# Interface mutations in a nanobody designed against a Nitrospinota rubrerythrin

The starting design was a nanobody (VHH) set against a mostly helical surface of a rubrerythrin diiron-binding domain-containing protein from Nitrospinota.

Target sequence: MRKEKLEMLKGNMSPPRASFQCVDAMEISLCIEKEGLFFYESAGKKVQNPKVREMFSRLAGEEREHIQILKEKSQFLQPVIVNRSRPKERLERFMVEELEGKIFPSLNDSAMKNIKSDKQALELGIDSEKRSIAMLQELLEKEKKLDVKAIFSHLMVEEKKHLALLEDLKKQL

Starting nanobody: QVQLVESGGGLVQVGGSLRLSCVVSGSVSSYYIMGWYRQAPGKRREMVADITSTGSARYAGSVKGRFTISRDNAKKTSYLQMNNVKPEDTGVYYCRLGTVSGYWGQGTQVTVSS

The predicted pose of the binder on its target:
């Protein structure tokens, strides 16, 4: 970490290659969807407009369904996970340093605590979906393995649908 | 190769203002999130602000309301406007491009003095 930080400070070091296996892509996707689920459930309790509450409930439901599908697929790949050629610690460090709390506000985030209006809640969701899409685009640009790209591409399509729904709802308010 | 060059650092009086700039050179898509981080002596590097290509900005609680991040996608440049600076804002400020496979600048020193 410190040596890599020093080389990055020189400004000409590429980040470490993020060559993920299929199971790593599913774990990353699971993290993003869990953060989305917590956000839409929590924000849904704070919004008053029935249309906004219904939309957040719908999006939370979609996140929950996607989480279940990914968990089932991960269990099917369990022998592959045990025989991974990469240390699980590297994936876990990446998720902690670059992913967790970086896409959706966490439950303890001041942004979540200070939601004062339905429009503010919508704006947080919109910003979070835009950040998810930006991260997925970074991953897709660097990734060469087709099965990994397919996982990230599918998630990005779903996040773009969520963004469009939220933006349209915001216009109606 | 992608290079990030910060500028605008220096000495600023408590309560004053300073504007940092970061220019990105090389071939990189404009969709990357651009950000600013800082490292005070003896502390870990921490996020200050970041901004999406569509202009959605996020701030650390310690700078919200005082600092403003902006970007010019055509010039591949991000800006950090630092207003009402405090002694705790002293540190090396680093530009970042991206999140999961990001790039870092060399850093620029900001020193807040009375």
């Amino acid at each position: 970490m410190r040596k890599e930080k020093l080389e990055m400070l020189k400004g000409n070091m590429s980040p470490p290659r993020a060559s993920f296996q299929c199971v790593d892509a599913m774990e990353i996707s699971l993290c993003i969807e869990k953060e989305g689920l917590f956000f839409y459930e929590s924000a849904g309790k704070k919004v008053q407009n029935p249309k906004v509450r219904e939309m957040f409930s719908r999006l939370a439901g979609e996140e929950r369904e996607h989480i279940q599908i990914l968990k089932e697929k991960s269990q099917f790949l369990q022998p592959v996970i045990v025989n991974r050629s990469r240390p699980k610690e590297r994936l876990e460090r990446f998720m902690v340093e670059e992913l967790e709390g970086k896409i959706f506000p966490s439950l303890n985030d001041s942004a979540m605590k200070n939601i004062k209006s339905d429009k503010q809640a919508l704006e947080l969701g919109i910003d979070s979906e835009k950040r998810s899409i930006a991260m997925l685009q970074e991953l897709l640009e660097k990734e060469k393995k087709l099965d990994v790209k397919a996982i990230f591409s599918h998630l990005m399509v779903e996040e773009k649908k969520h963004l469009a729904l939220l933006e349209d709802l915001k216009k109606q308010l | 190769q992608v290079q990030l060059v910060e500028s605008g650092g220096g000495l600023v009086q408590v309560g004053g203002s300073l504007r940092l700039s970061c220019v990105v050179s090389g071939s990189v898509s404009s969709y990357y999130i651009m950000g600013w981080y800082r490292q005070a002596p003896g502390k870990r590097r921490e996020m200050v602000a970041d901004i999406t290509s569509t202009g959605s900005a996020r701030y650390a609680g310690s700078v919200k309301g005082r600092f403003t991040i902006s970007r010019d996608n055509a010039k591949k440049t991000s800006y950090l406007q630092m207003n009402n600076v405090k002694p705790e804002d002293t540190g090396v400020y680093y530009c970042r491009l991206g999140t999961v496979s990001g790039y870092w600048g060399q850093g620029t020193q900001v020193t807040v003095s009375s």

All structures and outcomes described here were computed predictions, not laboratory measurements. Residues are numbered sequentially along each chain, without an antibody numbering scheme, and all mutations were in the nanobody.

CDR1 lay along target R131, A134, Q137, E138 and E141. CDR2 met the charged target residues D127, K130 and R131, and reached the neighboring loop around target K102. In CDR3, R96 formed a salt bridge with target E98, while V100 nestled among target F94, M135, E138 and L139.

## 1. T99I and Y103D

In CDR3, T99 hydrogen-bonded to target E138 through both backbone and side chain, and Y103 bonded to target K142. Mutating them to isoleucine and aspartate was predicted to be strongly beneficial, and the variant became the current lead.

In a shifted pose, I99 kept the backbone bond and rested against target M135, while D103 had no lasting partner. The nonpolar contact with methionine may have helped, but neither mutation was tested alone.

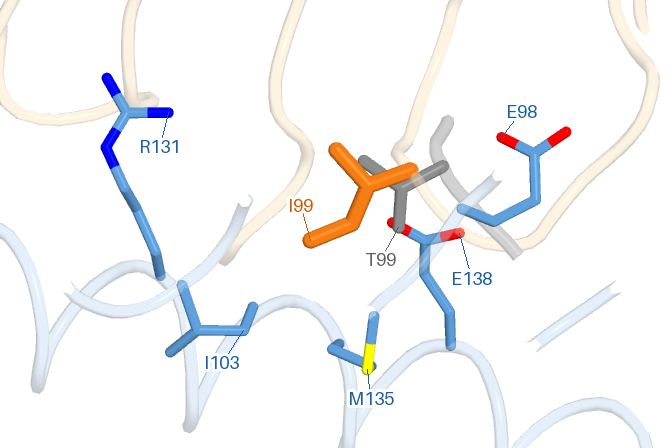
T99I near target E98, R131, M135 and E138, with the old side chain in gray, the new one in orange and target residues in blue. The close-ups each come from a single predicted structure, whose polar contacts are dashed; the text follows the consensus of the predictions, so the two can differ.

## 2. D50E and S101Q

D50E lengthened the CDR2 acid paired with target R131, and S101Q enlarged a CDR3 residue whose backbone bonded to target E138. The variant was predicted to bind far worse and was discarded.

It could not be placed reliably on the target. Either longer side chain may have disturbed a close fit.

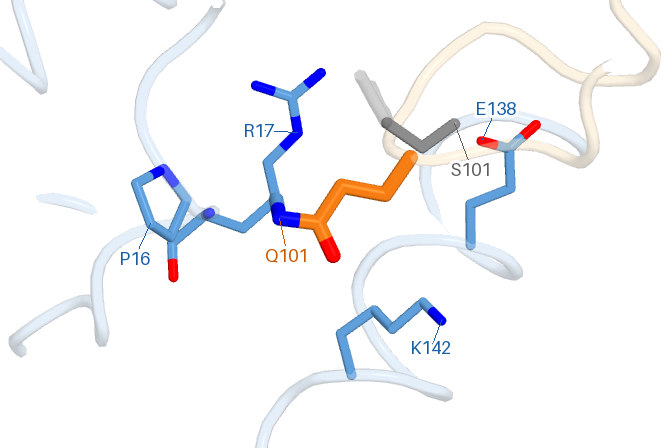
S101Q with target P16, R17, E138 and K142.

## 3. S56R and S101V

S56 in CDR2, which only grazed target D127, K130 and R131, became arginine, while S101, backbone-bonded to target E138, became valine. The pair was predicted to be severely damaging, and the current lead stood.

No dependable pose emerged. An arginine beside two basic target residues could have been repelled, or the branched valine could have strained CDR3.

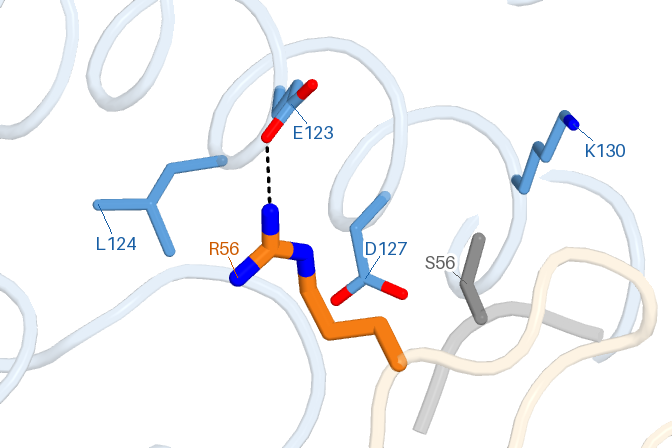
S56R with target E123, L124, D127 and K130.

## 4. Y31F

Y31F removed the hydroxyl from a CDR1 ring lying against target I133, A134, Q137 and K160. This mutation was predicted to be advantageous and was carried forward.

The pose shifted, leaving F31 against target Q137 and E138. The hydroxyl was apparently dispensable, and the plain ring may have fitted better along the aliphatic portions of these polar side chains.

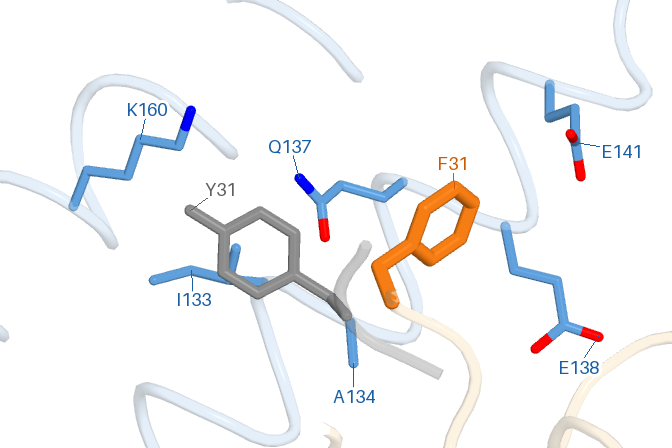
Y31F with target I133, A134, Q137, E138 and K160.

## 5. R96H and S101D

Histidine replaced R96, the partner of target E98, and aspartate replaced S101, which bonded to target E138 and leaned on target K142. The variant was far inferior by the score and was dropped.

Its placement was uncertain. Histidine, shorter and mostly uncharged, would probably not sustain the salt bridge, and aspartate would bring negative charge close to target E138.

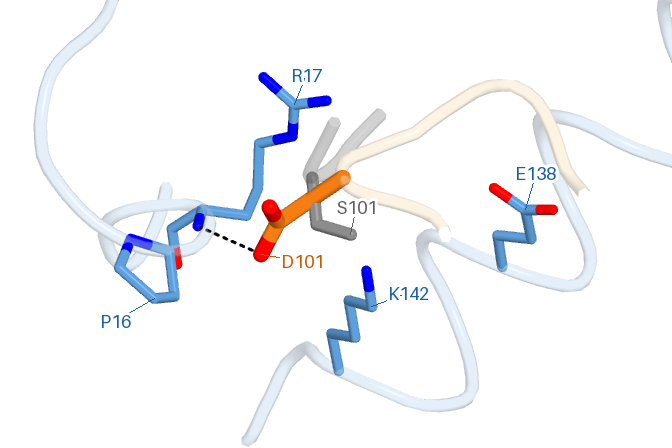
S101D with target P16, R17, E138 and K142.

## 6. F31K and T54Y

F31K replaced the ring resting on target Q137 and E138, and T54Y replaced a CDR2 threonine hydrogen-bonded to target K130. Together they were predicted to be deleterious, and neither was kept.

K31 merely brushed target A134 and Q137, while Y54 lay against target K130 without a hydrogen bond. Elsewhere some packing was gained, but nanobody R58 lost its bonds to target I103 and D127. Poorer CDR1 packing and weakened CDR2 polar contacts may both have contributed.

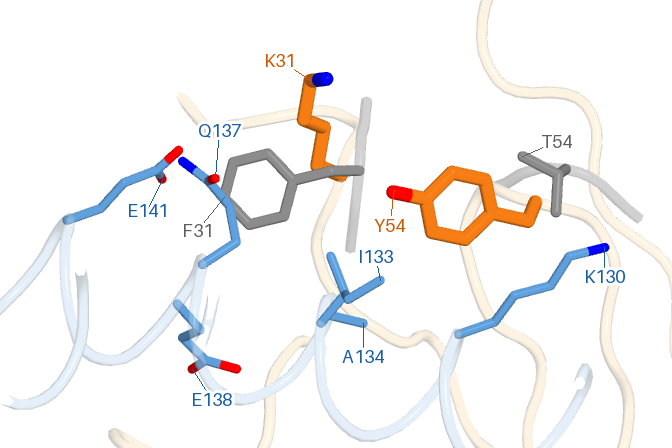
F31K and T54Y with target K130, A134, Q137 and E138.

## 7. F31L and T52W

Leucine took the place of F31 beside target Q137 and E138, and tryptophan that of T52, a CDR2 residue touching target R131. Predicted binding was much worse, so the current lead was retained.

No reliable pose was available to explain this, although tryptophan may have been too bulky for the space beside target R131.

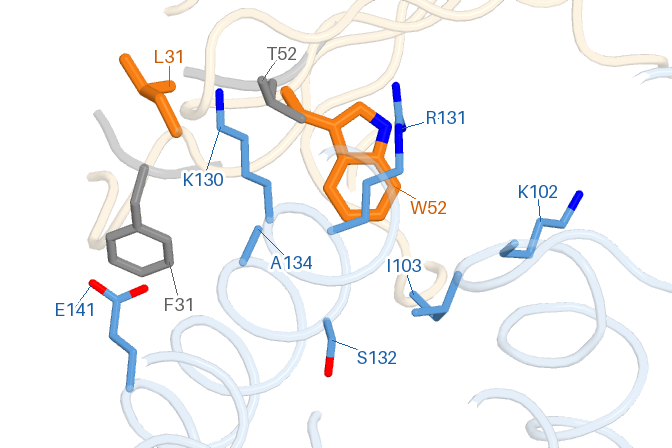
T52W and F31L, with the variant laid onto the earlier design's pose, near target K102, K130, R131, A134 and E141.

## 8. F31L and R96N

F31L again altered the contact with target Q137 and E138, this time alongside R96N at the salt bridge to target E98. The combination was predicted to be highly damaging and was set aside.

The nanobody had no well-defined placement. As in variant 5, losing the positive charge opposite target E98 was a plausible cause, but F31L had also appeared in variant 7 and could have shared responsibility.

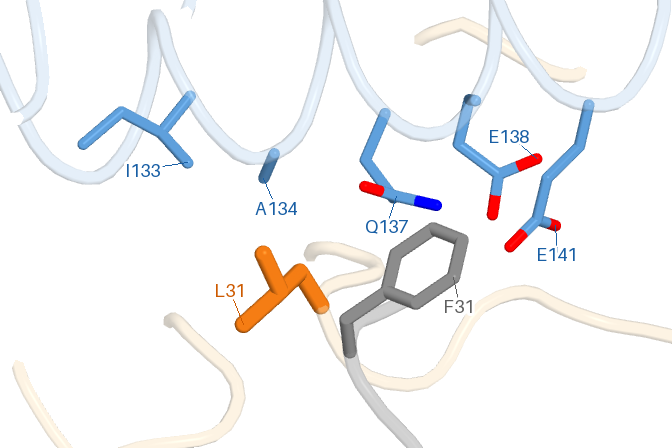
F31L with target I133, A134, Q137, E138 and E141.

## 9. I33T and R58K

I33 in CDR1 touched target R131 and A134. R58 in CDR2 bonded to the backbone of target K102 and I103, paired with target D127 and lay against target R131 despite their like charges. Mutation to threonine and lysine, respectively, was predicted to be deleterious, leaving the current lead unchanged.

The pose shifted, and T33 bonded to target E138. K58 touched target K102 and R131 but made none of the arginine's polar bonds, so it may have kept the repulsion without the compensation.

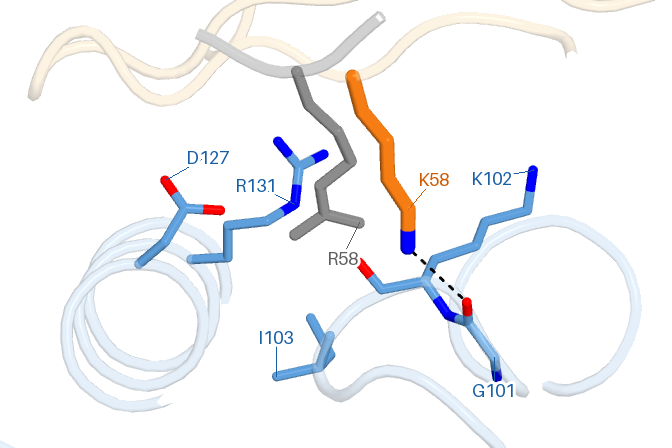
R58K with target G101, K102, I103, D127 and R131.

## 10. Y32Q and I99F

Y32Q replaced a CDR1 tyrosine that covered target E138 and E141 and bonded to the latter, while I99F enlarged the residue touching target M135. The variant was inferior by the score and was not adopted.

F99 kept the backbone bond to target E138 and contacted target A134 and M135, whereas Q32 found no stable partner. Loss of the tyrosine seemed the likelier cause, though the two effects were not separated.

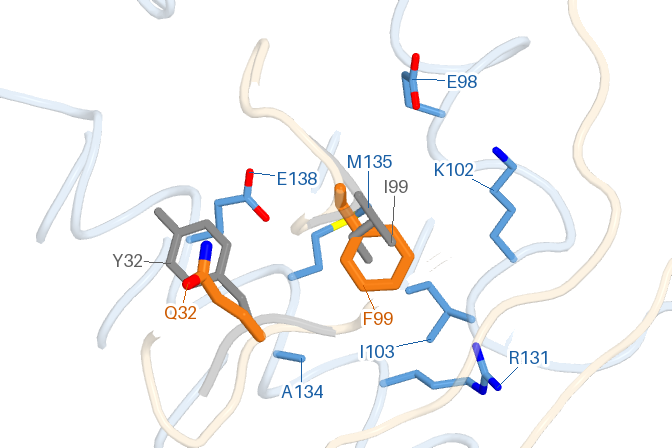
I99F and Y32Q with target E98, R131, A134, M135 and E138.

## 11. T54D and D103Y

T54D put an acid where threonine had bonded to target K130, and D103Y restored the original tyrosine at a position then lacking steady contacts. The variant was predicted to bind better and became the current lead.

D54 formed a salt bridge with target K130, and Y103 regained its bond to target K142, although I99 lost contact with target M135. Either new interaction could explain the gain. The result also suggested that Y103D had not driven the improvement in variant 1.

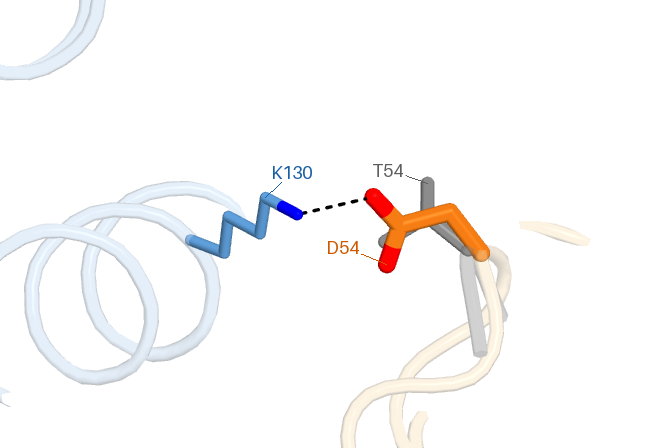
T54D with target K130.

## 12. S29N and I99G

S29 in CDR1, in marginal contact with target E141, became asparagine, and I99, backbone-bonded to target E138, became glycine. These mutations were predicted to be strongly deleterious and were rejected.

The binding pose was unresolved. Glycine can make the same backbone bond, but its flexibility may have loosened CDR3; an effect of N29 could not be excluded.

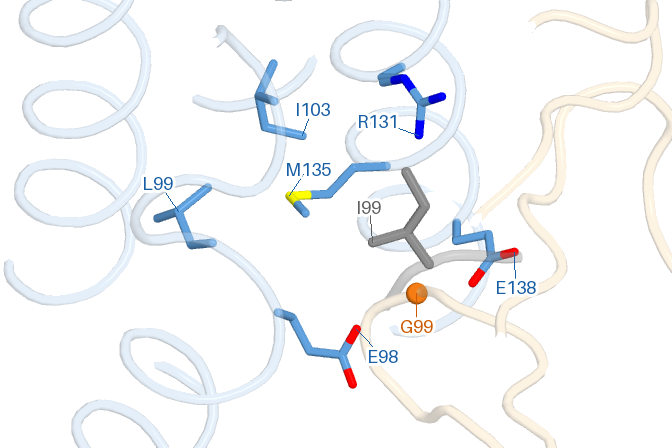
I99G with target E98, I103, R131, M135 and E138.

## 13. Y32D and R58Q

Y32D replaced the tyrosine contacting target E138 and E141. R58Q replaced the arginine that now bonded to the backbone of target G101, K102 and I103, and to target D127 and S128. The variant was predicted to bind far worse than the current lead, which stayed in place.

The nanobody adopted a different pose, with D32 bonded to target H154 and Q58 skimming target F76 and L77. An acid facing two glutamates, combined with loss of the arginine's network, probably disfavored the original arrangement.

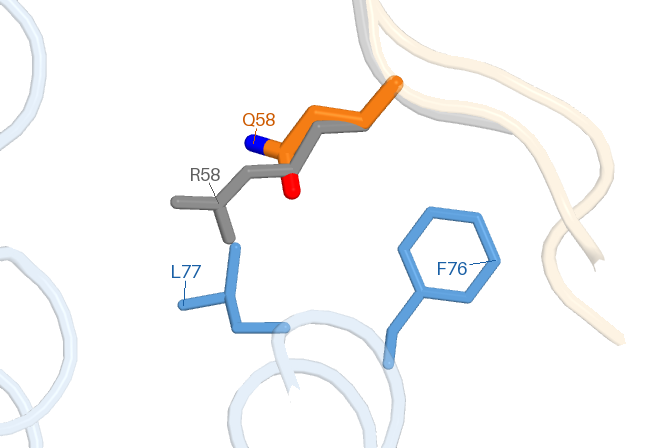
R58Q, with the old binder laid onto the new pose, near target F76 and L77.

## 14. R58F

Phenylalanine replaced R58, which lay on target R131 and linked the target's G101–I103 backbone with its D127 and S128. This single mutation was predicted to be severely damaging, and the current lead held.

In a shifted pose, F58 touched only target R131, and nanobody D54 lost its salt bridge to target K130. In this background, the ring's packing apparently could not make up for the lost polar bonds.

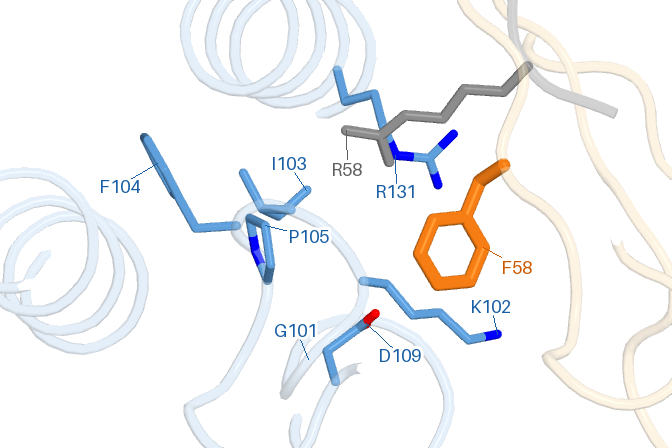
R58F with target G101, K102, I103 and R131.

## 15. D50R and R58F

D50R reversed the charge of the residue paired with target R131, while R58F again replaced the arginine bonded to target G101–I103, D127 and S128. The pair was predicted to be beneficial relative to the current lead, and both mutations were kept.

The pose shifted. R50 formed a salt bridge with target E98, bonded to its backbone and leaned on target K102, while F58 settled against target G101, K102 and R131. Nanobody Y37 and S29 gained bonds to target E98 and E141, respectively, although the D54 salt bridge was lost.

Comparison with variant 14 isolated D50R as the mutation that reversed the outcome when F58 was present. R50 may have supplied an anchor near the target loop in place of R58. D50R was not tested alone.

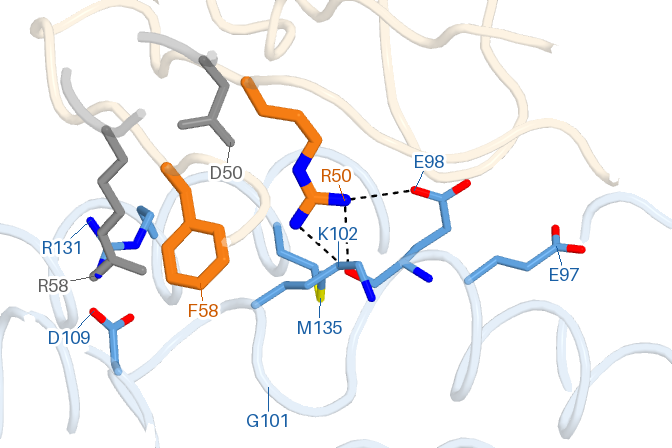
R58F and D50R with target E97, E98, G101, K102 and R131.

## The final design and what the target favors

Variant 15 was the best design overall, far superior to the start by the score, with a confidently predicted interface. It carried Y31F, D50R, T54D, R58F and T99I.

Final nanobody: QVQLVESGGGLVQVGGSLRLSCVVSGSVSSFYIMGWYRQAPGKRREMVARITSDGSAFYAGSVKGRFTISRDNAKKTSYLQMNNVKPEDTGVYYCRLGIVSGYWGQGTQVTVSS

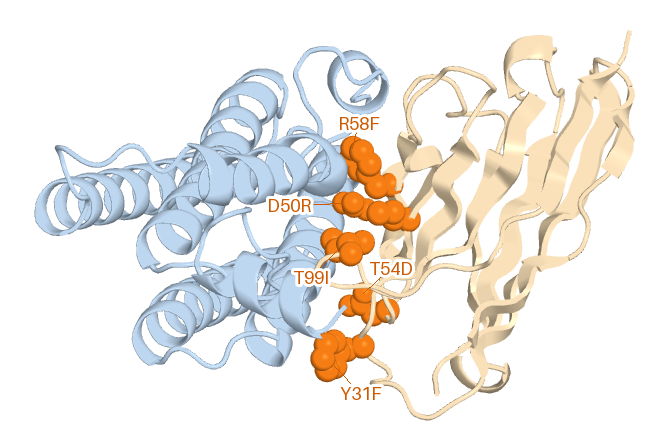
The whole final complex, with the target in pale blue, the binder in pale orange and side chains that differ from the start as orange spheres.

Along the target helix bearing A134 to K142, the predictions favored aromatic residues at nanobody positions 31 and 32 and branched nonpolar ones at 33 and 99. V100, never mutated, lay against target F94 and L139, and the backbones of nanobody residues 33, 99 and 100 all bonded to target E138.

Beside this patch, the predictions favored complementary charge. Nanobody R50 and R96 converged on target E98, while framework R44 and K64 paired with target E97 and D109. Aspartate at position 54 appeared to suit target K130, though its salt bridge did not persist. Position 58 fared best as arginine when position 50 was aspartate, and phenylalanine there was favored only together with R50.

The predictions argued against removing nanobody R96 or the rings at 31 and 32, introducing glycine at 99, or enlarging the small residues at 52, 56 and 101. These cautions came from paired mutations, so the cost of each alone remained uncertain.